The target is a SAM-dependent methyltransferase from Streptomyces.

Target sequence: MTTNGEAATSGEADAGAAARQRTAARKPTVARERTLAREQTVARERTVAQERTAGRAPGVQPYYARSAEALAERYESLRFETVHEHFLPLLPAAPARVADIGAGTGRDAAALAALGHEVTAVEPVPELRRVARRLHPSPAIRWLADSLPALPRLDGAAGAFDAILLSAVWMHLDAPDRPAAMRRLHTLLAPGGRLLISLRHGPPPEDRRMYDIPAPETVTLATHHDLRPLQQTTATDHLGRDTVHWSSLAFEKERA

Starting nanobody, numbered sequentially like the target: QVQLVETGGGLVQAGGSLRLSCAASGNSISNFAMGWYRQAPGKQRELVAAITIFDSLDYADSVQGRFTISRDNAKNAVYLQMNSLTPEDTAVYFCNAHGLPGPGQPRAESYWGQGTQVTVSS

Modelled complex:
């Protein structure tokens, strides 16, 4: 399954996050509407018909190309340190090897590189990779055309990453893909490495395959795959819809 | 504080080869991710090849299999071997270094050379 490239569509709450996390002063972020994923993807036929029945979209490139520039403008206006404030203390000391899976327009990959890390940025949509390379030219970022759950371009990379970031990616995985992805992510982490997941909650949009996955199910799944929970926080979506909120989930692989 | 100087550019016939060199001074390249970029007239600068602090390699699709990046830490230099050149490879080629954040600096800095012209004629 190719998850859509709905890159991180999140605003992080500011210093008042605790109150928003508890009593839900809900500020809706306008959900990113995907006008016609189906229209543009019909021309890309390898798996498109199966995607409409199975919820996968490896052939949605023209749709994402039309969205990529608008999403880039919006996401590039947000700072990594604000969006992922809860992950900052959990990152390894630089230099380290970090993966950004579902890197989208490259905002987070570029910030991780600026912190001094070697970044492997994984993004299946070529139009998004082109935008990201243009906006964030850095020799510290290696771009891979690949996707969860299998990540075949990372065969041979067992234990390679001190941290793996999934920002706004997990909610695109269907039920059978989630255990496969978690198993793969565990294999790719170095001992003591950390998995960092930003997870969208709220009604799925109609124009794009997305699942409303409870944070406790993700925590249980990670624990079954020998990833110890470190942290879980929630925040409202400052850029839009009252019905959308986010979980920041962190896990650690046992040291050898 | 890191200075980068590119050499080895010039005019070459299509199908030919060139080797670019990037000499670094002021700091050791072993602490940097190093890259070669190019910019053709009227186009944006694009990555050609990179070698990370951990010696992982990355290449633009358009040069994969034709270009090779390498570094020699003893000479404090980075190289780009360019084979099977085509007119589309014509550009100014720049060396780049991306290092670690310094004390009191929250983000790493990038350092650029002045560039060397490569012209590939048909």
């Amino acid at each position: 399954m190719t998850t859509n490239g709905e890159a991180a569509t999140s605003g992080e709450a500011d210093a008042g996050a605790a109150a928003r996390q508890r009593t839900a002063a809900r500020k809706p972020t306008v959900a990113r509407e995907r006008t016609l994923a189906r229209e543009q993807t019909v021309a890309r036929e390898r798996t498109v018909a199966q995607e409409r029945t199975a919820g996968r979209a490896p052939g949605v490139q023209p749709y994402y190309a039309r969205s990529a520039e608008a999403l880039a403008e919006r996401y590039e206006s947000l700072r990594f340190e604000t969006v992922h404030e809860h992950f900052l203390p959990l990152l390894p000391a630089a230099p380290a090897r970090v993966a950004d899976i579902g890197a989208g327009t490259g905002r987070d990959a570029a910030a991780l590189a600026a912190l001094g890390h070697e970044v492997t940025a994984v993004e299946p949509v070529p139009e998004l990779r082109r935008v990201a390379r243009r906006l964030h030219p850095s020799p510290a970022i290696r771009w891979l055309a690949d996707s969860l759950p299998a990540l075949p371009r990372l065969d041979g990379a067992a234990g390679a990453f001190d941290a793996i970031l999934l920002s706004a990616v997990w909610m695109h995985l269907d039920a059978p893909d989630r255990p496969a992805a978690m198993r793969r992510l565990h294999t790719l982490l170095a001992p003591g490495g950390r998995l960092l997941i930003s997870l969208r909650h709220g009604p799925p949009p109609e124009d794009r395959r997305m699942y409303d996955i409870p944070a406790p199910e993700t925590v249980t799944l990670a624990t079954h795959h020998d990833l110890r929970p470190l942290q879980q926080t929630t925040a409202t979506d400052h850029l839009g819809r009252d019905t959308v909120h986010w979980s920041s989930l962190a896990f650690e692989k046992e040291r050898a | 504080q890191v200075q980068l100087v590119e050499t080895g550019g010039g005019l070459v016939q299509a199908g030919g080869s060139l080797r670019l060199s990037c000499a670094a001074s002021g700091n050791s390249i072993s602490n940097f991710a190093m890259g070669w970029y190019r910019q053709a007239p009227g186009k944006q600068r694009e990555l050609v090849a990179a070698i990370t602090i951990f010696d992982s390699l990355d290449y633009a699709d358009s040069v994969q299999g034709r270009f090779t990046i390498s570094r020699d830490n003893a000479k404090n230099a980075v190289y780009l071997q360019m084979n099977s050149l085509t007119p589309e490879d014509t550009a100014v080629y720049f060396c780049n270094a991306h290092g670690l954040p310094g004390p009191g600096q929250p983000r790493a800095e990038s350092y650029w050379g002045q560039g060397t012209q490569v012209t590939v004629s048909s």

All structures and binding outcomes here come from computation, and none has been measured.

## Variant 1: H98V, G99H

The CDR3 edits H98V and G99H give a much poorer predicted binder. In the parent, the starting nanobody, H98 hydrogen-bonds to the backbone of target A113 and rests against target A113, P139 and A140, while G99 grazes target G116. Valine cannot make that bond, and histidine may crowd the glycine site. The variant has no reliable pose, so either edit could be responsible.

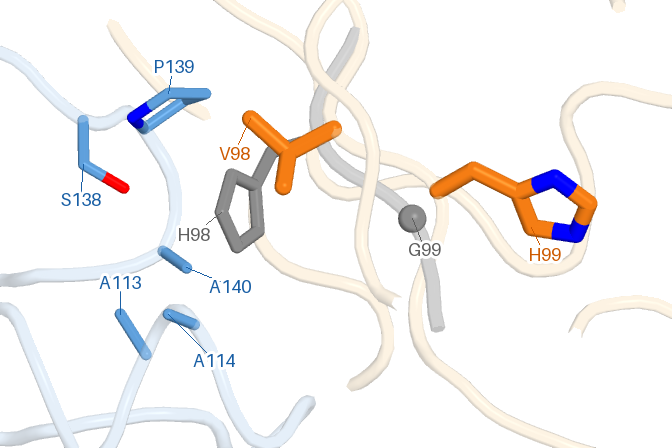
H98V and G99H overlaid on the parent's pose near target A113, P139 and A140, with old side chains gray, new ones orange and target residues blue. Dashes in these pictures mark polar contacts in a single prediction; some don't hold up in repeat predictions, and the text doesn't count them.

## Variant 2: T52Y, Y59D, R107M

Together, T52Y, Y59D and R107M are strongly disfavored by the calculation. The parent's T52, in CDR2, hydrogen-bonds to target E118, and its R107, in CDR3, forms a salt bridge with target E81. Y59 has no consistent contact. No dependable complex emerges, perhaps because tyrosine is too long to stand in for threonine.

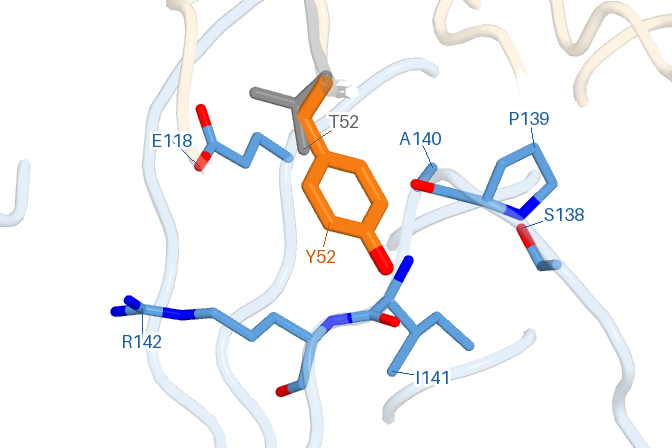
T52Y superimposed on the parent's pose, with target E118 and S138 through R142.

## Variant 3: T52V, F54Y, D58E

For T52V, F54Y and D58E in CDR2, the predicted effect is large and negative, and the pose is uncertain. Valine keeps threonine's shape but lacks the hydroxyl for bonding to target E118. Tyrosine adds a hydroxyl to a ring lying against target P95, A96, R97 and E118. Glutamate lengthens the side chain that pairs with target R133. Even conservative edits may upset closely fitted polar contacts.

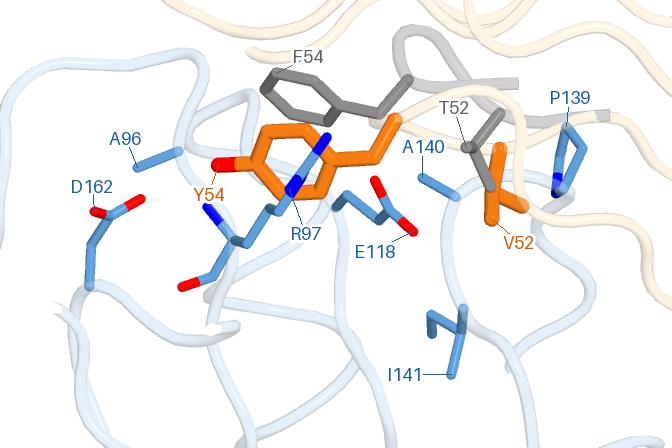
F54Y and T52V overlaid on the parent's pose near target R97, E118 and P139.

## Variant 4: G35L, S56E, Y59N

With G35L, S56E and Y59N, the nanobody is a far poorer predicted binder. The parent's S56 hydrogen-bonds to target E118, so glutamate here would bring like charges together. Leucine also adds bulk in CDR1, where G35 skims target P139. Both explanations are tentative, since the variant cannot be placed reliably.

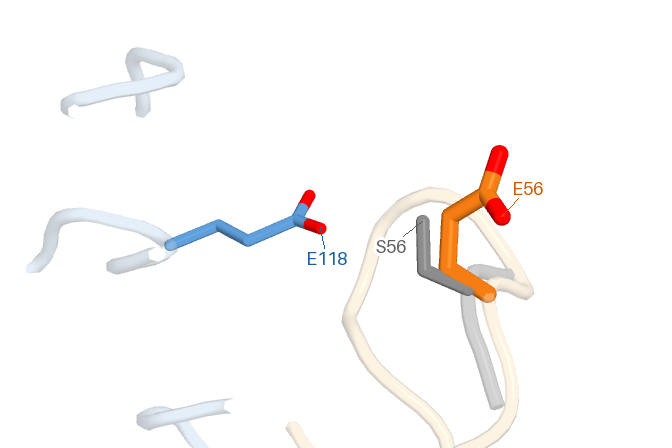
S56E superimposed on the parent's pose beside target E118.

## Variant 5: F54R, E109Q

The pair F54R and E109Q is favored by the calculation, and this variant becomes the parent. The binder's R54 gives up phenylalanine's contacts with target P95 and A96, still lies against target R97 and E118, and forms a salt bridge with E118. That attraction plausibly outweighs the nearby positive charge of target R97. In CDR3, P101 gains contact with target G116. Position 109 has no lasting contact before or after, though its lost charge could contribute.

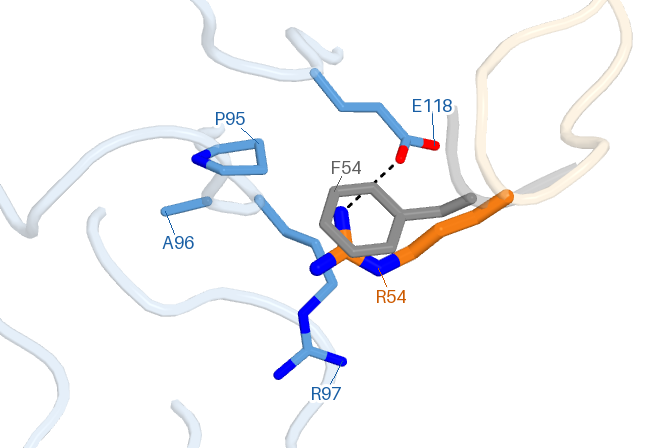
F54R with target P95, A96, R97 and E118.

## Variant 6: P106T, R107I

Adding P106T and R107I in CDR3 produces a much better predicted binder, which is the new parent. I107 keeps the contact with target A114 but loses the salt bridge to target E81, evidently a dispensable one. T106, like the proline, only brushes target A114 and L115.

Elsewhere in the binder, framework L47 settles against target P137 and S138, and L100 touches target A94. Meanwhile, Y37 loses its bond to the backbone of target S138, Q44 leaves target R134, and H98 stops packing against target A113. A compact hydrophobic side chain may suit the alanine surface and let the nanobody reseat, but the two edits are not tested separately.

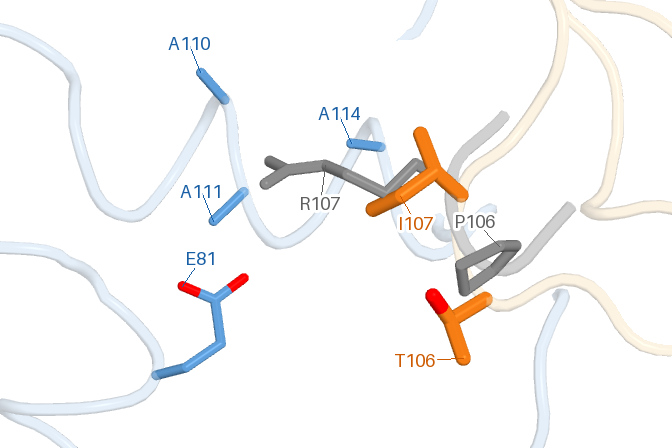
R107I and P106T with target E81, A110, A111 and A114.

## Variant 7: R54F, S56G, L57I

The CDR2 combination R54F, S56G and L57I has a strongly negative predicted effect. It removes both the R54 salt bridge and the S56 hydrogen bond to target E118. The pose shifts, with F54 now against target H117, E118 and A140, and framework Y37 and L47 parting from target P137. I57, like leucine, only grazes target R142. The loss of partners for E118 is a likely cause.

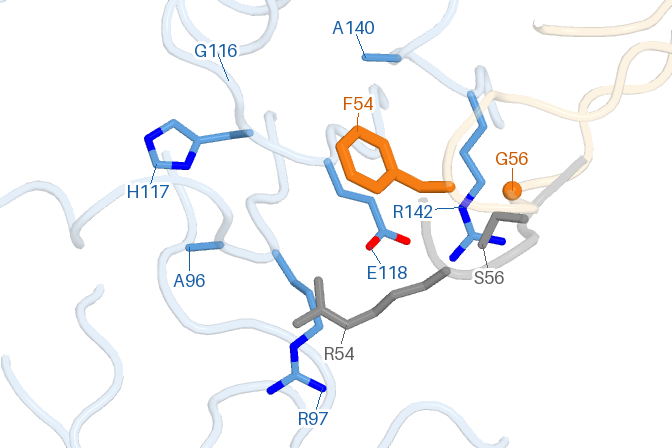
R54F and S56G with target R97, H117, E118, A140 and R142.

## Variant 8: I51D, D58L

I51D and D58L, both in CDR2, are heavily disfavored by the calculation, leaving no credible pose. The parent's D58 pairs with target R133, lies against target R142 and hydrogen-bonds to the backbone of target W143. Leucine can supply neither polar interaction. I51 scarcely reaches target P139, but a charge at this usually inward-facing position may disturb the fold.

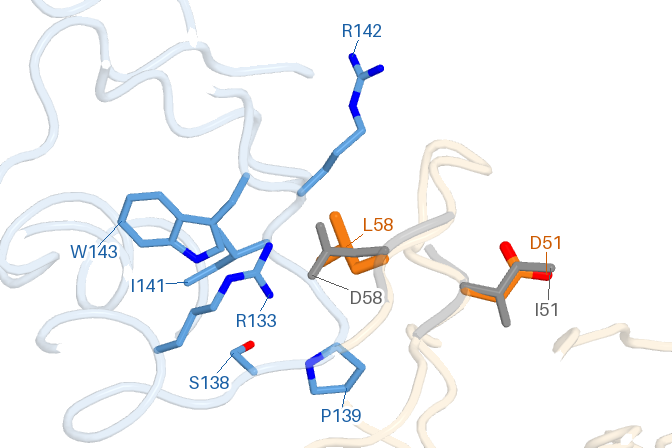
D58L and I51D overlaid on the parent's pose near target R133, P139, R142 and W143.

## Variant 9: A33V, T52N, L57Y

Combining A33V, T52N and L57Y yields a much poorer predicted binder. The parent's A33, in CDR1, fits against target P139 and A140, where even valine may be too large. Asparagine could alter the geometry of T52's bond to target E118, and tyrosine adds a ring near target R142. With the pose uncertain, these remain possibilities.

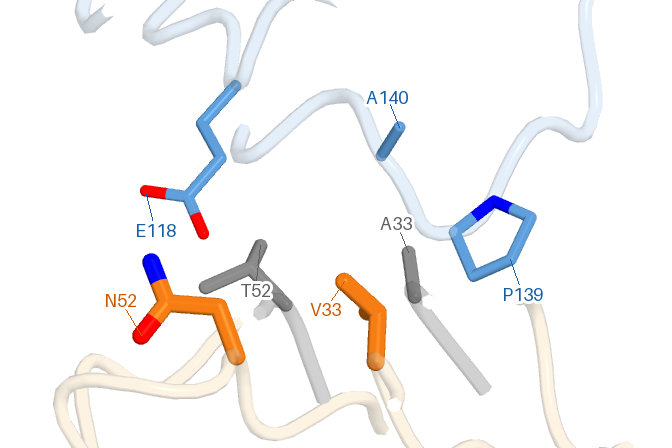
A33V and T52N with target E118, P139 and A140.

## Variant 10: A50V, H98F

For A50V with H98F, the predicted effect is sharply negative, and no reliable complex forms. The parent's A50, in CDR2, and H98 both touch target P139. Enlarging both may crowd the proline, and phenylalanine also cannot bond to the backbone of target A113.

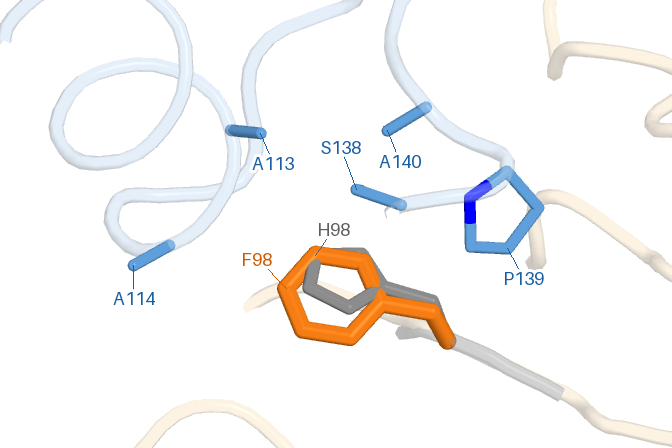
H98F superimposed on the parent's pose near target A113, P139 and A140.

## Variant 11: G99S, T106Y

The CDR3 pair G99S and T106Y is strongly disfavored by the calculation and has no dependable pose. The parent's G99 only skims target G116, and its T106 target A114 and L115, so contacts explain little. The loop may need glycine's backbone flexibility.

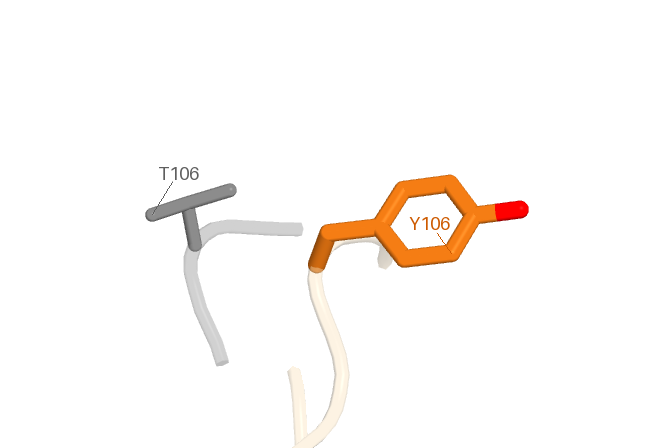
T106Y, with no target residue close enough to be drawn.

## Variant 12: R54F, H98V

Pairing R54F with H98V makes a far poorer predicted binder whose placement is uncertain. The new side chains can form neither the salt bridge to target E118 nor the bond to the backbone of target A113. The starting nanobody did adopt a pose with F54, so phenylalanine alone probably does not explain the whole result.

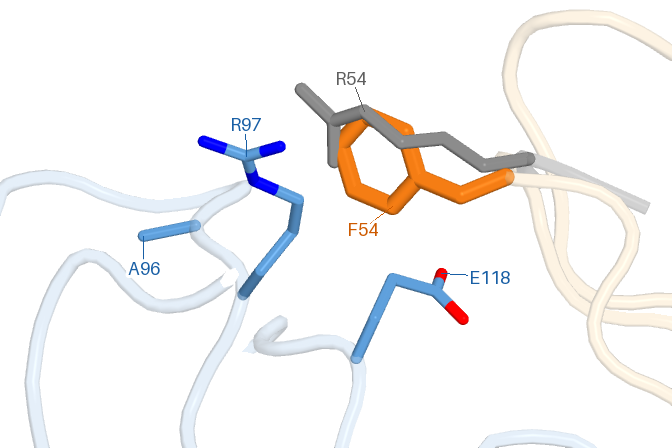
R54F with target A96, R97 and E118.

## Variant 13: A33R, H98L

A33R and H98L have a large negative predicted effect, with no credible pose. Arginine puts a long, charged side chain where the parent's alanine meets target P139 and A140, and probably does not fit. Leucine gives up the bond to target A113, but its own effect cannot be read from this pair.

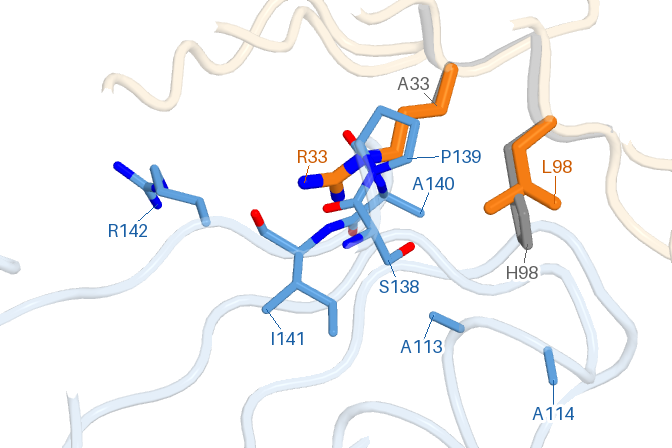
H98L and A33R overlaid on the parent's pose near target A113, P139 and A140.

## Variant 14: A33F, R54E, S56Y

Taken together, A33F, R54E and S56Y are heavily disfavored by the calculation. Phenylalanine may crowd target P139, glutamate turns attraction to target E118 into likely repulsion, and tyrosine replaces a small partner of E118 with a bulky one. The pose is too uncertain to distinguish these causes.

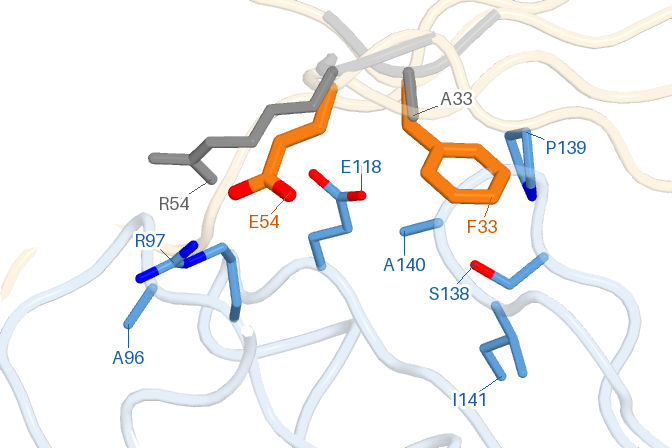
R54E and A33F superimposed on the parent's pose near target R97, E118 and P139.

## Variant 15: L57E, A108I

With L57E and A108I, predicted binding is essentially unchanged, and the parent is retained. E57 still only brushes target R142. In CDR3, I108 touches target A114 and G116 but loses alanine's backbone bond to A114. The binder's Y59 gains a backbone bond to target R133, while Y37, L100 and P101 lose contact with target P137, P95 and L115, respectively. Gains and losses appear to cancel.

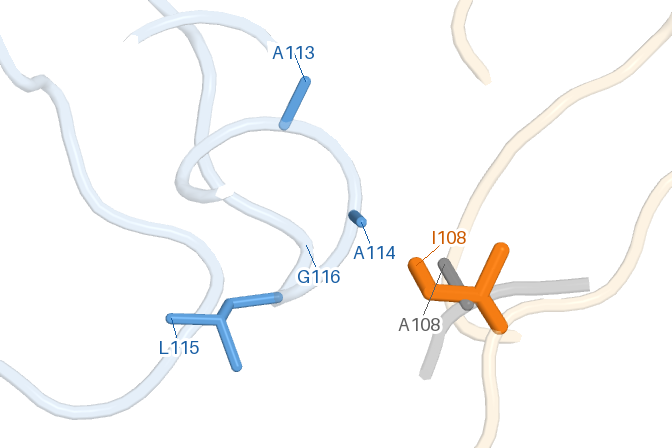
A108I with target A113 through G116.

## Variant 16: R54Y, G99A

The edits R54Y and G99A give a much poorer predicted binder. Y54 still lies against target R97 and E118 and bonds to E118 through its own backbone, but the salt bridge is gone. A99 loses glycine's slight contact with target G116, and neighboring L100 leaves target A94. Framework Y37 gains a bond to the backbone of target P137, apparently too little to offset the lost charge or a stiffer CDR3.

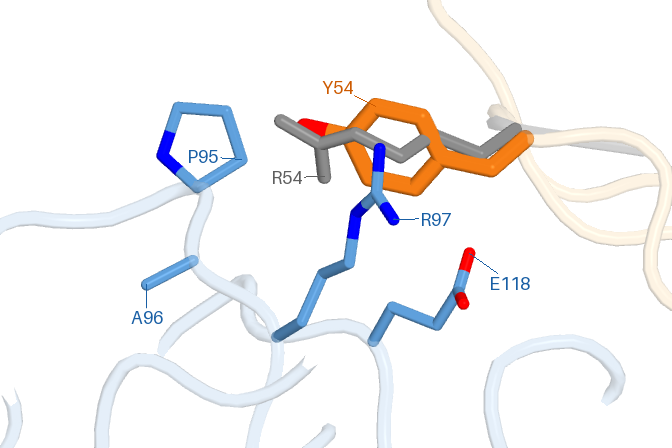
R54Y with target P95, A96, R97 and E118.

## Variant 17: I53R, H98L, I107V

For I53R, H98L and I107V, the predicted effect is positive, and the edits are kept. In CDR2, I53 hardly reached target E118, whereas R53 hydrogen-bonds to the backbone of target G116. L98 keeps the contact with target P139 without histidine's bond to target A113. V107 still rests on target A114, and L100 loses target A94. The new arginine bond may supply the gain, though no edit is isolated. Leucine is tolerated at 98 here, which points to A33R as the likelier problem in variant 13.

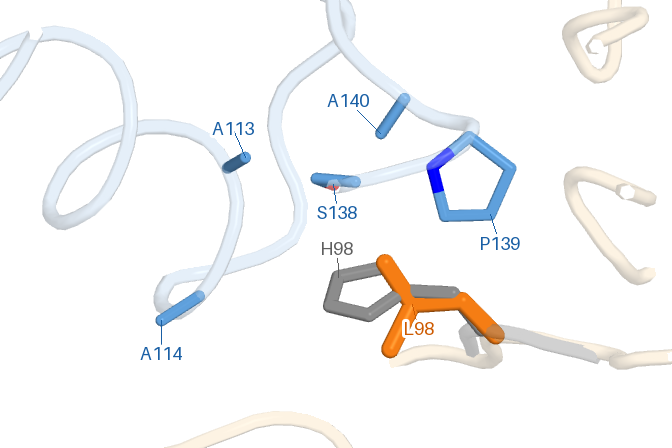
H98L with target A113, A114, S138, P139 and A140.

## What the predictions favor

Variant 17 is the best design overall and a far better predicted binder than the start, with a confidently modelled interface. It carries I53R, F54R, H98L, P106T, R107V and E109Q.

Final sequence: QVQLVETGGGLVQAGGSLRLSCAASGNSISNFAMGWYRQAPGKQRELVAAITRRDSLDYADSVQGRFTISRDNAKNAVYLQMNSLTPEDTAVYFCNALGLPGPGQTVAQSYWGQGTQVTVSS

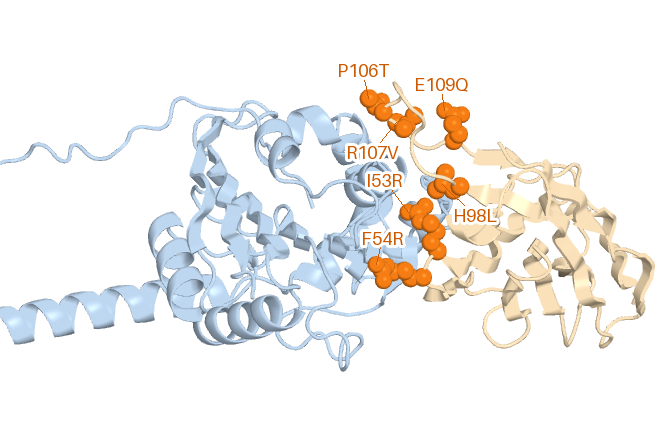
The final complex, with the target pale blue, the binder pale orange and side chains that differ from the start as orange spheres.

Because edits come in groups, preferences at single positions are inferences. Around the target loop from P137 to A140, the predictions favor close, mostly nonpolar packing: small A33 and A50, leucine or histidine at 98, and framework Y37 and L47. Along target P95 and A114 to G116, they favor the binder's L100, P101 and a compact hydrophobic residue at 107, with A108 supplying a backbone bond.

CDR2 carries most of the polar interactions. Target E118 is best served by the binder's T52 hydroxyl and R54, although R54's contact in the final model is packing and a backbone bond rather than the earlier salt bridge. R53 bonds to the backbone of target G116, and acidic D58 meets target R133, R142 and W143.

The predictions argue against extra bulk at binder positions 33 and 50, acidic side chains facing target E118, and replacing T52, S56, D58 or G99.